# Side-chain replacements in a minibinder for gpW

A helix-borne proline, with valines and an arginine nearby, marks this site on gpW, a putative phage baseplate protein from bacteria.

Target sequence: MTRLSDSLHWQPALGSFGIVETIADIDQAIRVILRTPKGSDPHRPDFGSNIHLYLDYPIDQAVPHLVRETVEAIRLWEPRCELVKVTPSIEEAQITLRVQWKLADGVKRETEVRL

Starting binder, 89 residues: NLNSRRYGDYEAQLIRIDEDGNDTREEIDFDEDDDPEEIVARGIALALEAEGADDPEPLDFDAQSENLPYIAAFAVGRIFYIVALKKAQ

The two are predicted to dock like this:
């Protein structure tokens, strides 16, 4: 960039192209990891999470397991991001996981996964 | 819901989940004037004693439920812990 750039009016931000695609990839990977029951993909029998085991529990009993399973699955299957926070919630009988994560840039990002 | 606990109708629990997914719950004693940080510190101390450890791993998990009154998560070795503050039933 620096040696040959004489254009002053418009330049793409070189550092931002890869990060936008990476953010979208991580967002989608988190959704897939958390929604895929471990053992349900015969090509990758260990892939996914055990979240599905706790969806029929009373919510006070389920939440600790939902948090643990989310943290373990994301750390195992999406190591590119740093997990910051996991927030289970219920809205109209729907359990939702809000997963906050960041990259080396320190910017917090959030993925919402409906279970 | 944190705003509603000034009446002392809450209980604090230390939730332990082992590597196999078995959970147990233990009550954390606290005074109604205690900060959440003090309750968390007591939970960590109970966990370290139970596991025979000197320090938690740096809190490997930062998990909270804004819709449920869970206030901390941490690990001691491979054991997962949550400190919960929940309304007595």
């Amino acid at each position: 960039m620096t040696r040959l750039s004489d254009s002053l009016h418009w330049q793409p931000a070189l550092g931002s192209f890869g990060i936008v695609e990476t953010i979208a990839d991580i967002d989608q990977a988190i959704r897939v990891i958390l929604r895929t029951p471990k053992g349900s993909d015969p090509h990758r029998p260990d892939f996914g999470s055990n979240i599905h085991l706790y969806l029929d529990y009373p919510i006070d009993q389920a939440v600790p397991h939902l948090v643990r399973e989310t943290v373990e699955a994301i750390r195992l299957w999406e190591p590119r991001c740093e997990l910051v926070k996991v927030t289970p919630s219920i809205e109209e009988a729907q359990i939702t996981l809000r997963v906050q994560w960041k990259l080396a840039d320190g910017v917090k990002r959030e993925t919402e996964v409906r279970l | 819901n944190l705003n509603s606990r000034r009446y002392g109708d809450y209980e604090a629990q230390l939730i332990r989940i082992d590597e196999d997914g078995n959970d147990t719950r233990e009550e954390i004693d606290f005074d109604e004037d205690d900060d959440p940080e003090e309750i968390v510190a007591r939970g960590i101390a109970l966990a370290l004693e139970a596991e025979g450890a000197d320090d938690p791993e740096p809190l490997d998990f930062d998990a909270q439920s804004e819709n449920l009154p869970y206030i901390a998560a941490f690990a001691v070795g491979r054991i997962f812990y949550i400190v919960a503050l929940k309304k007595a039933q």

All structures and binding outcomes here are computed, not measured. At the start, the binder's strands lie against the target helix around P64 and R68, while a long binder loop follows the target strand around V86.

## D60→E

Binder loop residue D60 only grazes target R75. What does D60→E do to predicted affinity?

Result: It raises it, and the replacement is kept. E60 packs against target K85, perhaps through its longer reach. The pose also shifts and binder Q64 loses its backbone hydrogen bond to target V86, so the cause is uncertain.

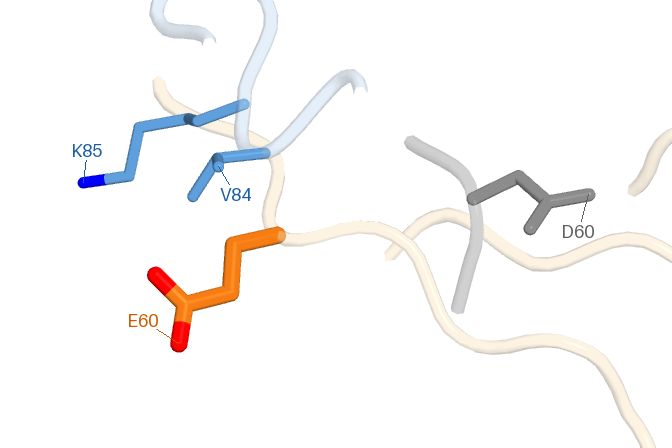
D60→E is shown by target V84 and K85, with the old binder overlaid on the new pose (old side chain gray, new orange, target blue). In every panel, a dashed line is a polar contact in that particular model; the text goes by what most predictions agree on, which may be fewer bonds.

## L68→I

Binder loop residue L68 rests on target V63. Does L68→I hold the target more firmly than the best design so far?

Result: No, less firmly, by prediction. I68 meets target D60 instead of V63, probably a poorer partner for a hydrophobic side chain.

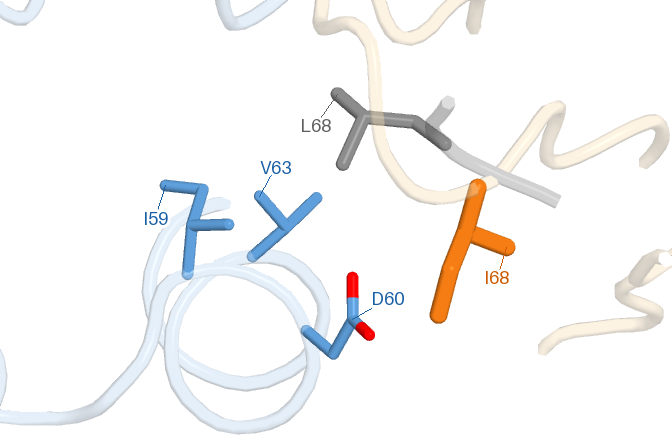
L68→I appears with target I59, D60 and V63.

## S65→L

Binder loop residue S65 currently has no consistent target contact. Would S65→L bind better or worse than the best design so far?

Result: Worse, in the model. L65 reaches target I59, S89 and I90, but binder L68 moves from target V63 to D60, which may outweigh the gain.

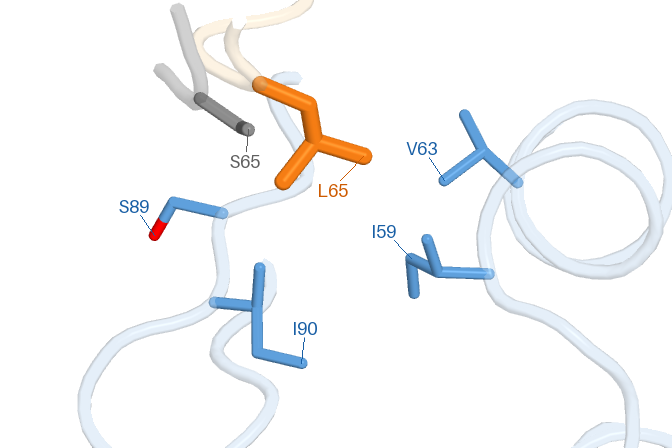
S65→L appears with target I59, V63, S89 and I90.

## D62→G

Binder loop residue D62 lies against target K85. True or false: D62→G binds less tightly than the best design so far.

Result: True, predicted binding is weaker. Glycine only brushes target K85 and V86. It removes a negative charge beside the lysine and may loosen the loop.

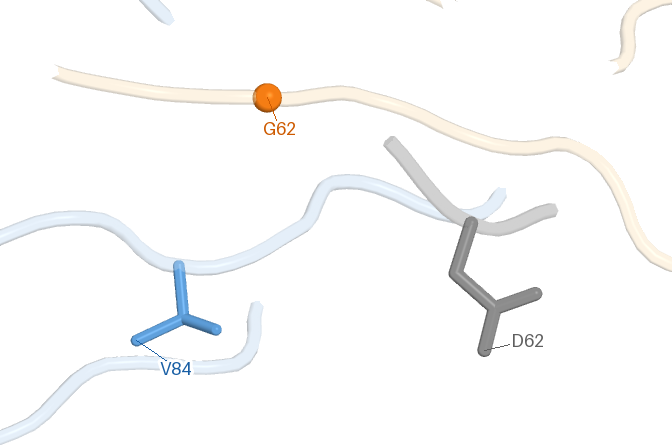
D62→G is shown by target V84, with the old binder overlaid on the new pose.

## A63→L/L68→F/F80→G

In the binder's loop, A63 grazes target P88 and L68 touches target V63. On binder strand 4, F80 covers target V67 and R68. True or false: these replacements together boost affinity.

Result: False; predicted affinity drops sharply, and no reliable pose emerges. Crowding in the loop or loss of the F80 ring could be responsible.

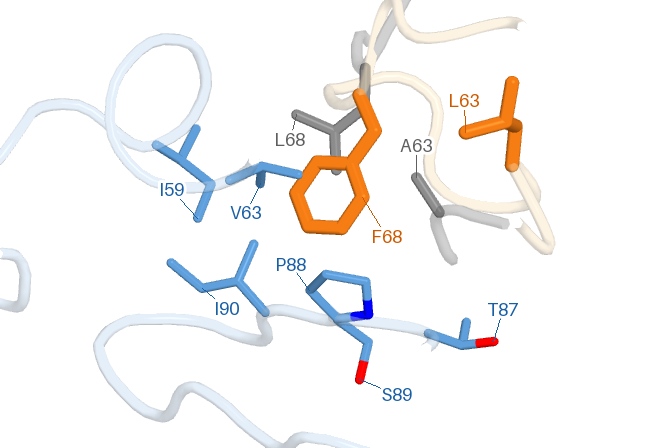
L68→F and A63→L appear with target I59, V63 and T87 through I90.

## D18→F

On binder strand 1, D18 hydrogen-bonds through its backbone to target R68. What does D18→F do to predicted affinity?

Result: It lowers it greatly, and the binder cannot be placed with confidence. Aspartate may support the local shape that presents this backbone to the target.

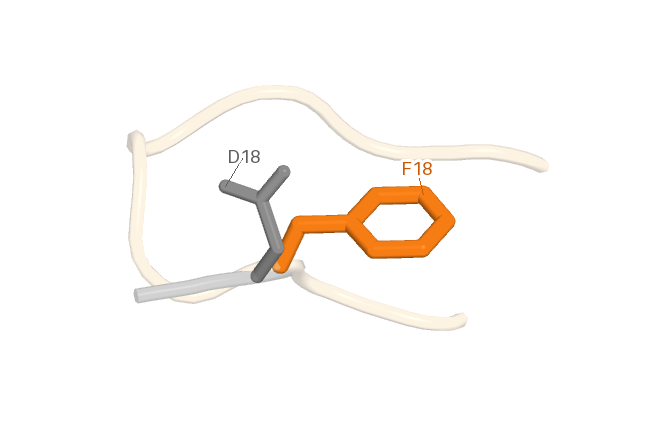
D18→F is shown with no target residue near enough to draw.

## R25→L

On binder strand 2, R25 lightly touches target D60, Q61 and P64. Does R25→L give a firmer hold than the best design so far?

Result: No, the modelled hold is weaker. L25 makes no lasting contact, although binder E60 gains a backbone hydrogen bond to target V86. A long, positive side chain probably suits the area near target D60 better.

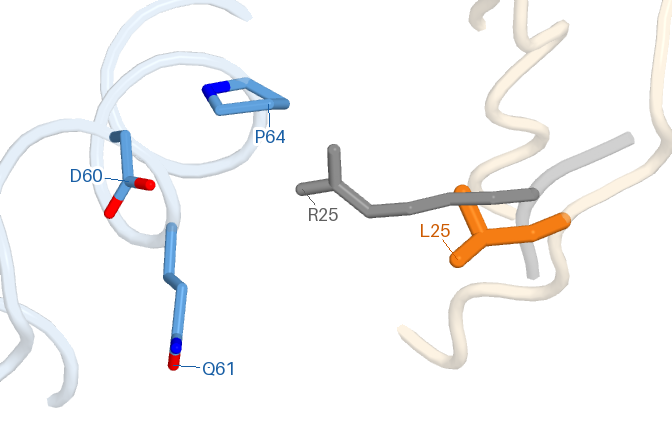
R25→L appears with target D60, Q61 and P64.

## I17→Y

On binder strand 1, I17 nestles against target P64, H65 and R68. Would I17→Y bind better or worse than the best design so far?

Result: Far worse, by prediction, with no dependable pose. Tyrosine is probably too bulky for the space isoleucine fills.

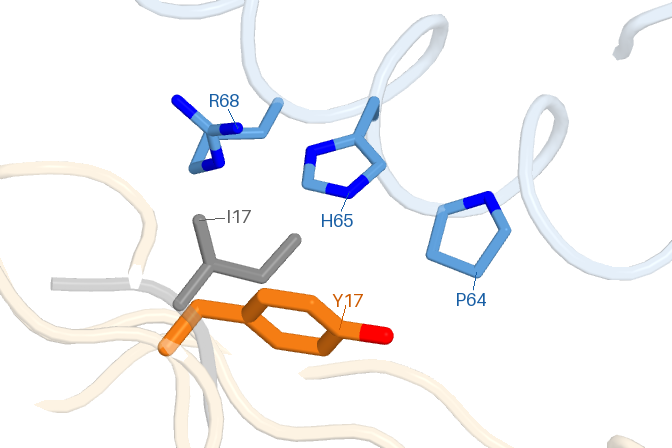
I17→Y appears with target P64, H65 and R68.

## D62→S

Binder D62, lying against target K85, becomes a small polar residue. True or false: D62→S binds less tightly than the best design so far.

Result: True, computed binding weakens. Serine only skims target K85 through P88. Like glycine, it lacks the charge that likely draws aspartate to the lysine.

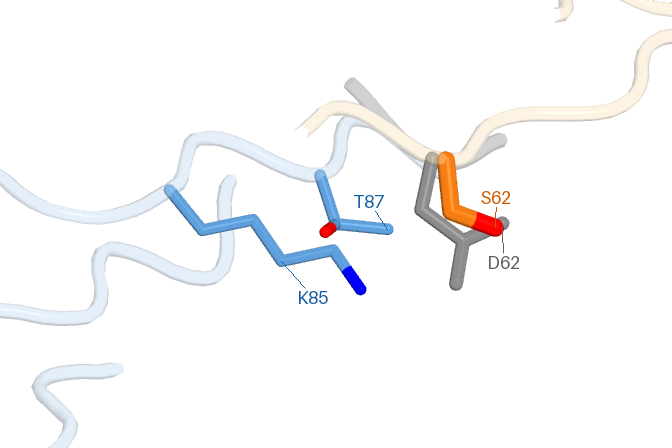
D62→S appears with target K85 and T87.

## L59→I

Binder loop residue L59 sits loosely by target V67, V71, L83 and V84. True or false: L59→I boosts affinity.

Result: True, predicted affinity rises, and the replacement is kept. I59 packs against target V71. Binder E60 and D62 gain backbone hydrogen bonds with target V86, and binder E66 bonds to the backbone of target I90. Isoleucine branches close to the backbone, which may favor an extended shape that pairs with the target strand.

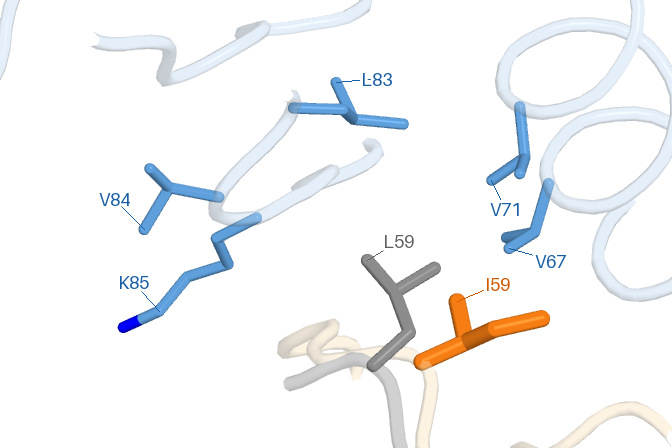
L59→I appears with target V67, V71 and L83 through K85.

## E60→P

Binder E60 touches target K85 and pairs with the backbone of target V86. What does E60→P do to predicted affinity?

Result: It raises it, and proline is carried forward. P60 keeps the backbone bond and rests on target V84. Binder F61 gains target P88 and binder I15 gains target P64, though binder E66 leaves target I90. The ring plausibly stiffens the loop while offering valine a nonpolar surface.

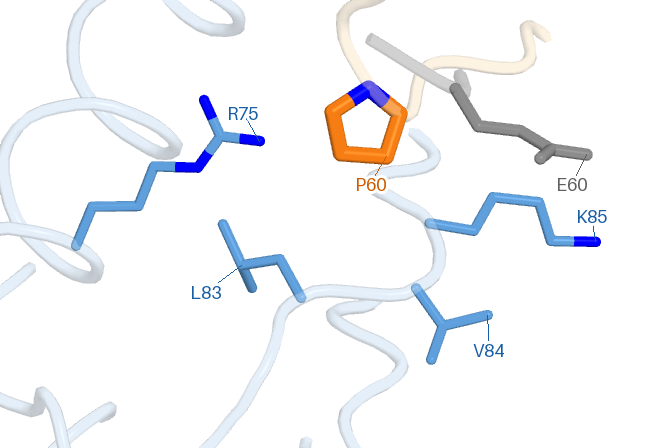
E60→P appears with target R75, L83, V84 and K85.

## D18→E

Binder D18 bonds to target R68 through its backbone. Does D18→E, which keeps the charge, hold the target more firmly than the best design so far?

Result: No, less firmly in the model. The bond survives, while binder F80 loses target P64. The contacts do not clearly explain the drop, but charge alone seems insufficient.

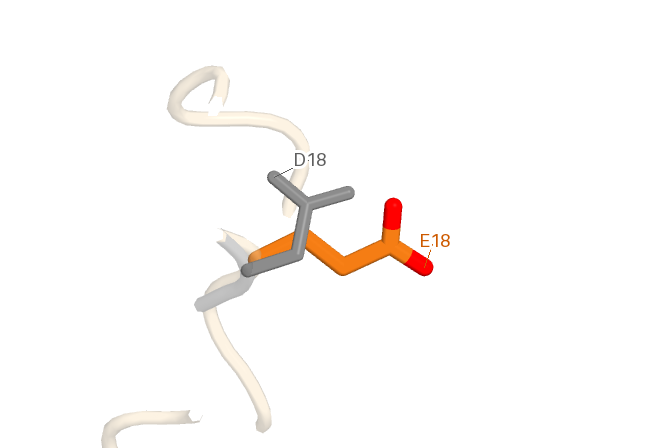
D18→E is shown with no target residue in drawing range.

## P60→D/A63→F/N67→E

Binder P60 touches target V84 and bonds to V86, while binder loop residues A63 and N67 have no regular partners. Would this variant bind better or worse than the best design so far?

Result: Far worse, by prediction. Binder D60 keeps the backbone bond but moves to target K85, F63 reaches target V63 and P88, and E67 stays free. Binder I15, F61 and L68 each lose packing. Losing proline or adding bulk could unsettle the loop.

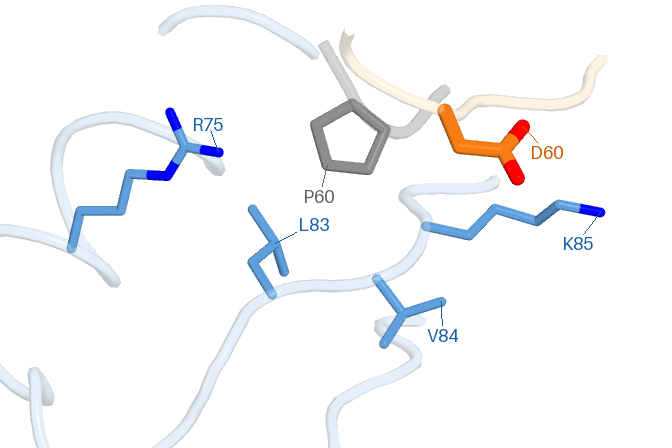
P60→D appears with target R75, L83, V84 and K85.

## R78→D/F80→Y/I82→L

Binder loop residue R78 has no stable contact. On strand 4, F80 covers target P64, V67 and R68, and I82 touches target P64. True or false: this variant binds less tightly than the best design so far.

Result: True, weaker binding is predicted. Y80 shifts to target R68, V71 and E72, L82 stays on target P64, and D78 remains free. The ring's departure from target P64 and V67 may matter, but no replacement is isolated.

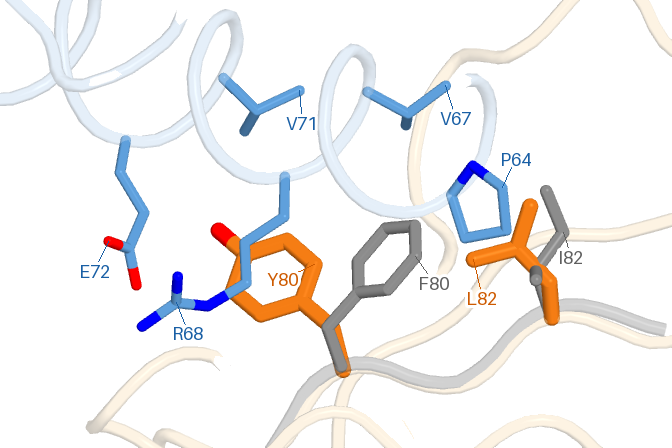
F80→Y and I82→L appear with target P64, V67, R68, V71 and E72.

## A84→M

On binder strand 4, A84 makes no persistent target contact. True or false: A84→M boosts affinity.

Result: False; predicted affinity stays about level, and alanine remains. Methionine also finds no partner, which probably explains this, although binder L68 loses target I90.

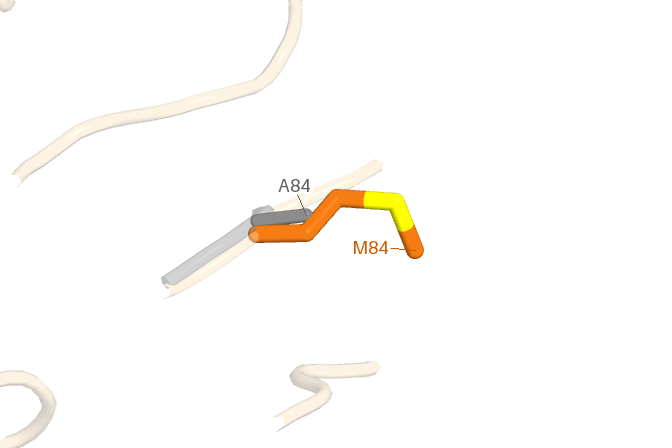
A84→M is shown with no target residue near enough to draw.

## N67→E/L68→I/A84→M

Binder L68 touches target V63 and I90, while binder N67 and A84 lack firm contacts. What do these replacements do to predicted affinity?

Result: They raise it, and all three are kept. I68 spans target V63, P88, S89 and I90, E67 grazes target I59 and I90, and M84 stays free. The broader packing may help, but L68→I alone fares worse in an earlier background, so any benefit seems to depend on its neighbors.

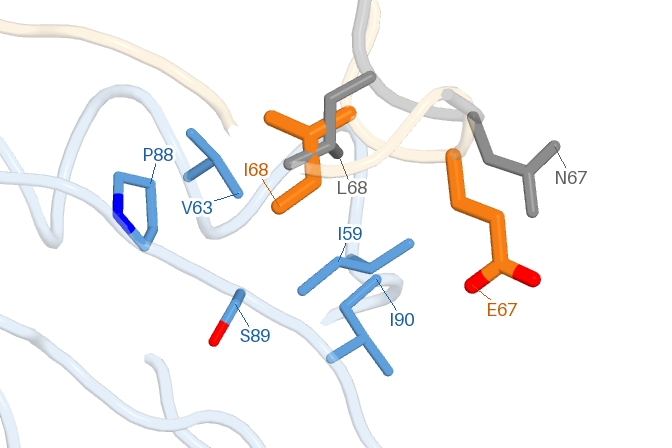
L68→I and N67→E appear with target I59, V63 and P88 through I90.

## P60→D

Binder P60 now rests on target L83 and V84 and bonds to V86. Does P60→D alone hold the target more firmly than the best design so far?

Result: No, far less firmly, by prediction. Aspartate touches target K85, binder positions 60 and 62 lose their backbone bonds to target V86, and binder F61 leaves target V67 and P88. A new salt bridge from binder K86 to target D60 does not compensate. This supports the idea that proline organizes the loop.

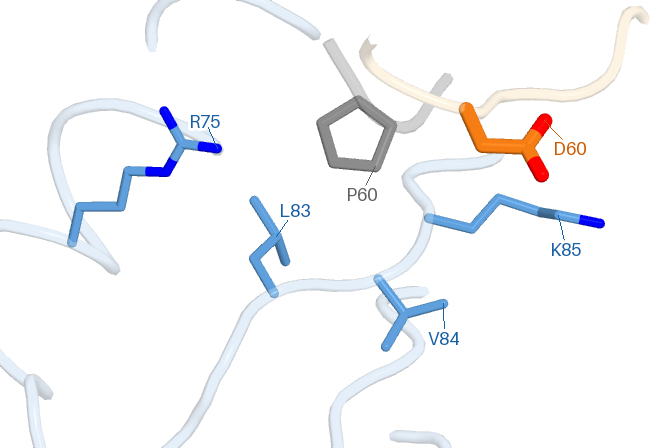
P60→D appears with target R75, L83, V84 and K85.

## D18→R/E19→Q/Y70→F

The backbones of binder D18 and E19 bond to target R68. Binder loop residue Y70 bonds to the backbone of target D60 and packs against target D60, V63 and P64. Would this variant bind better or worse than the best design so far?

Result: Far worse, in the model. R18 and Q19 merely brush target R68, and F70 loses its hold. Repulsion between arginines and the missing tyrosine hydroxyl are both plausible causes.

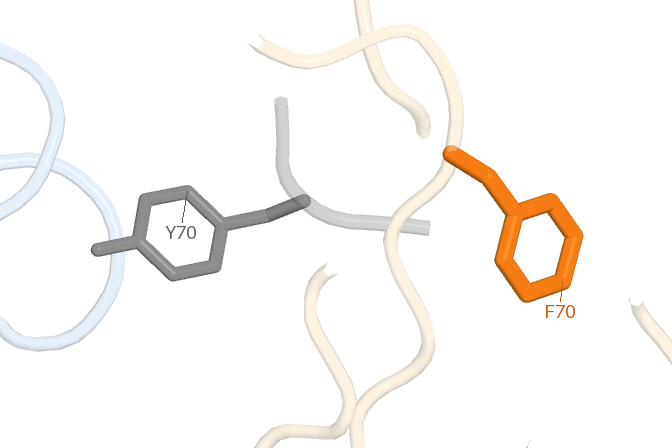
Y70→F is shown with the old binder overlaid on the new pose and no target residue in range.

## The best design overall

Final sequence: NLNSRRYGDYEAQLIRIDEDGNDTREEIDFDEDDDPEEIVARGIALALEAEGADDPEPIPFDAQSEEIPYIAAFAVGRIFYIVMLKKAQ

This design carries L59→I/D60→P/N67→E/L68→I/A84→M. It is predicted to bind far better than the start, with a confidently modelled interface.

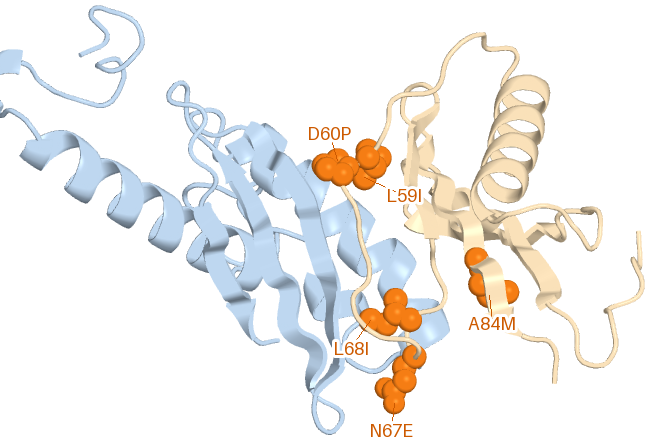
The final complex shows the target in pale blue, the binder in pale orange and the changed side chains as orange spheres.

## What this target wants

Against the target helix at P64, V67 and R68, the predictions favor a fitted hydrophobic patch of binder I15, I17, F80 and I82. Polar residues border it: binder D18 and E19 offer their backbones to target R68, while binder R25 and Y70 bond to the backbone of target D60.

Along the target strand, they favor a binder loop paired with the backbone of target V86, with branched I59, rigid P60, aromatic F61 and acidic D62. Binder position 68 suits an aliphatic side chain that stays on target V63, with isoleucine favored only alongside other replacements.

In the binder, the predictions argue against aromatic bulk at 17 or 18, even glutamate at 18, leucine at 25 or 65, aspartate at 60, and small neutral residues at 62.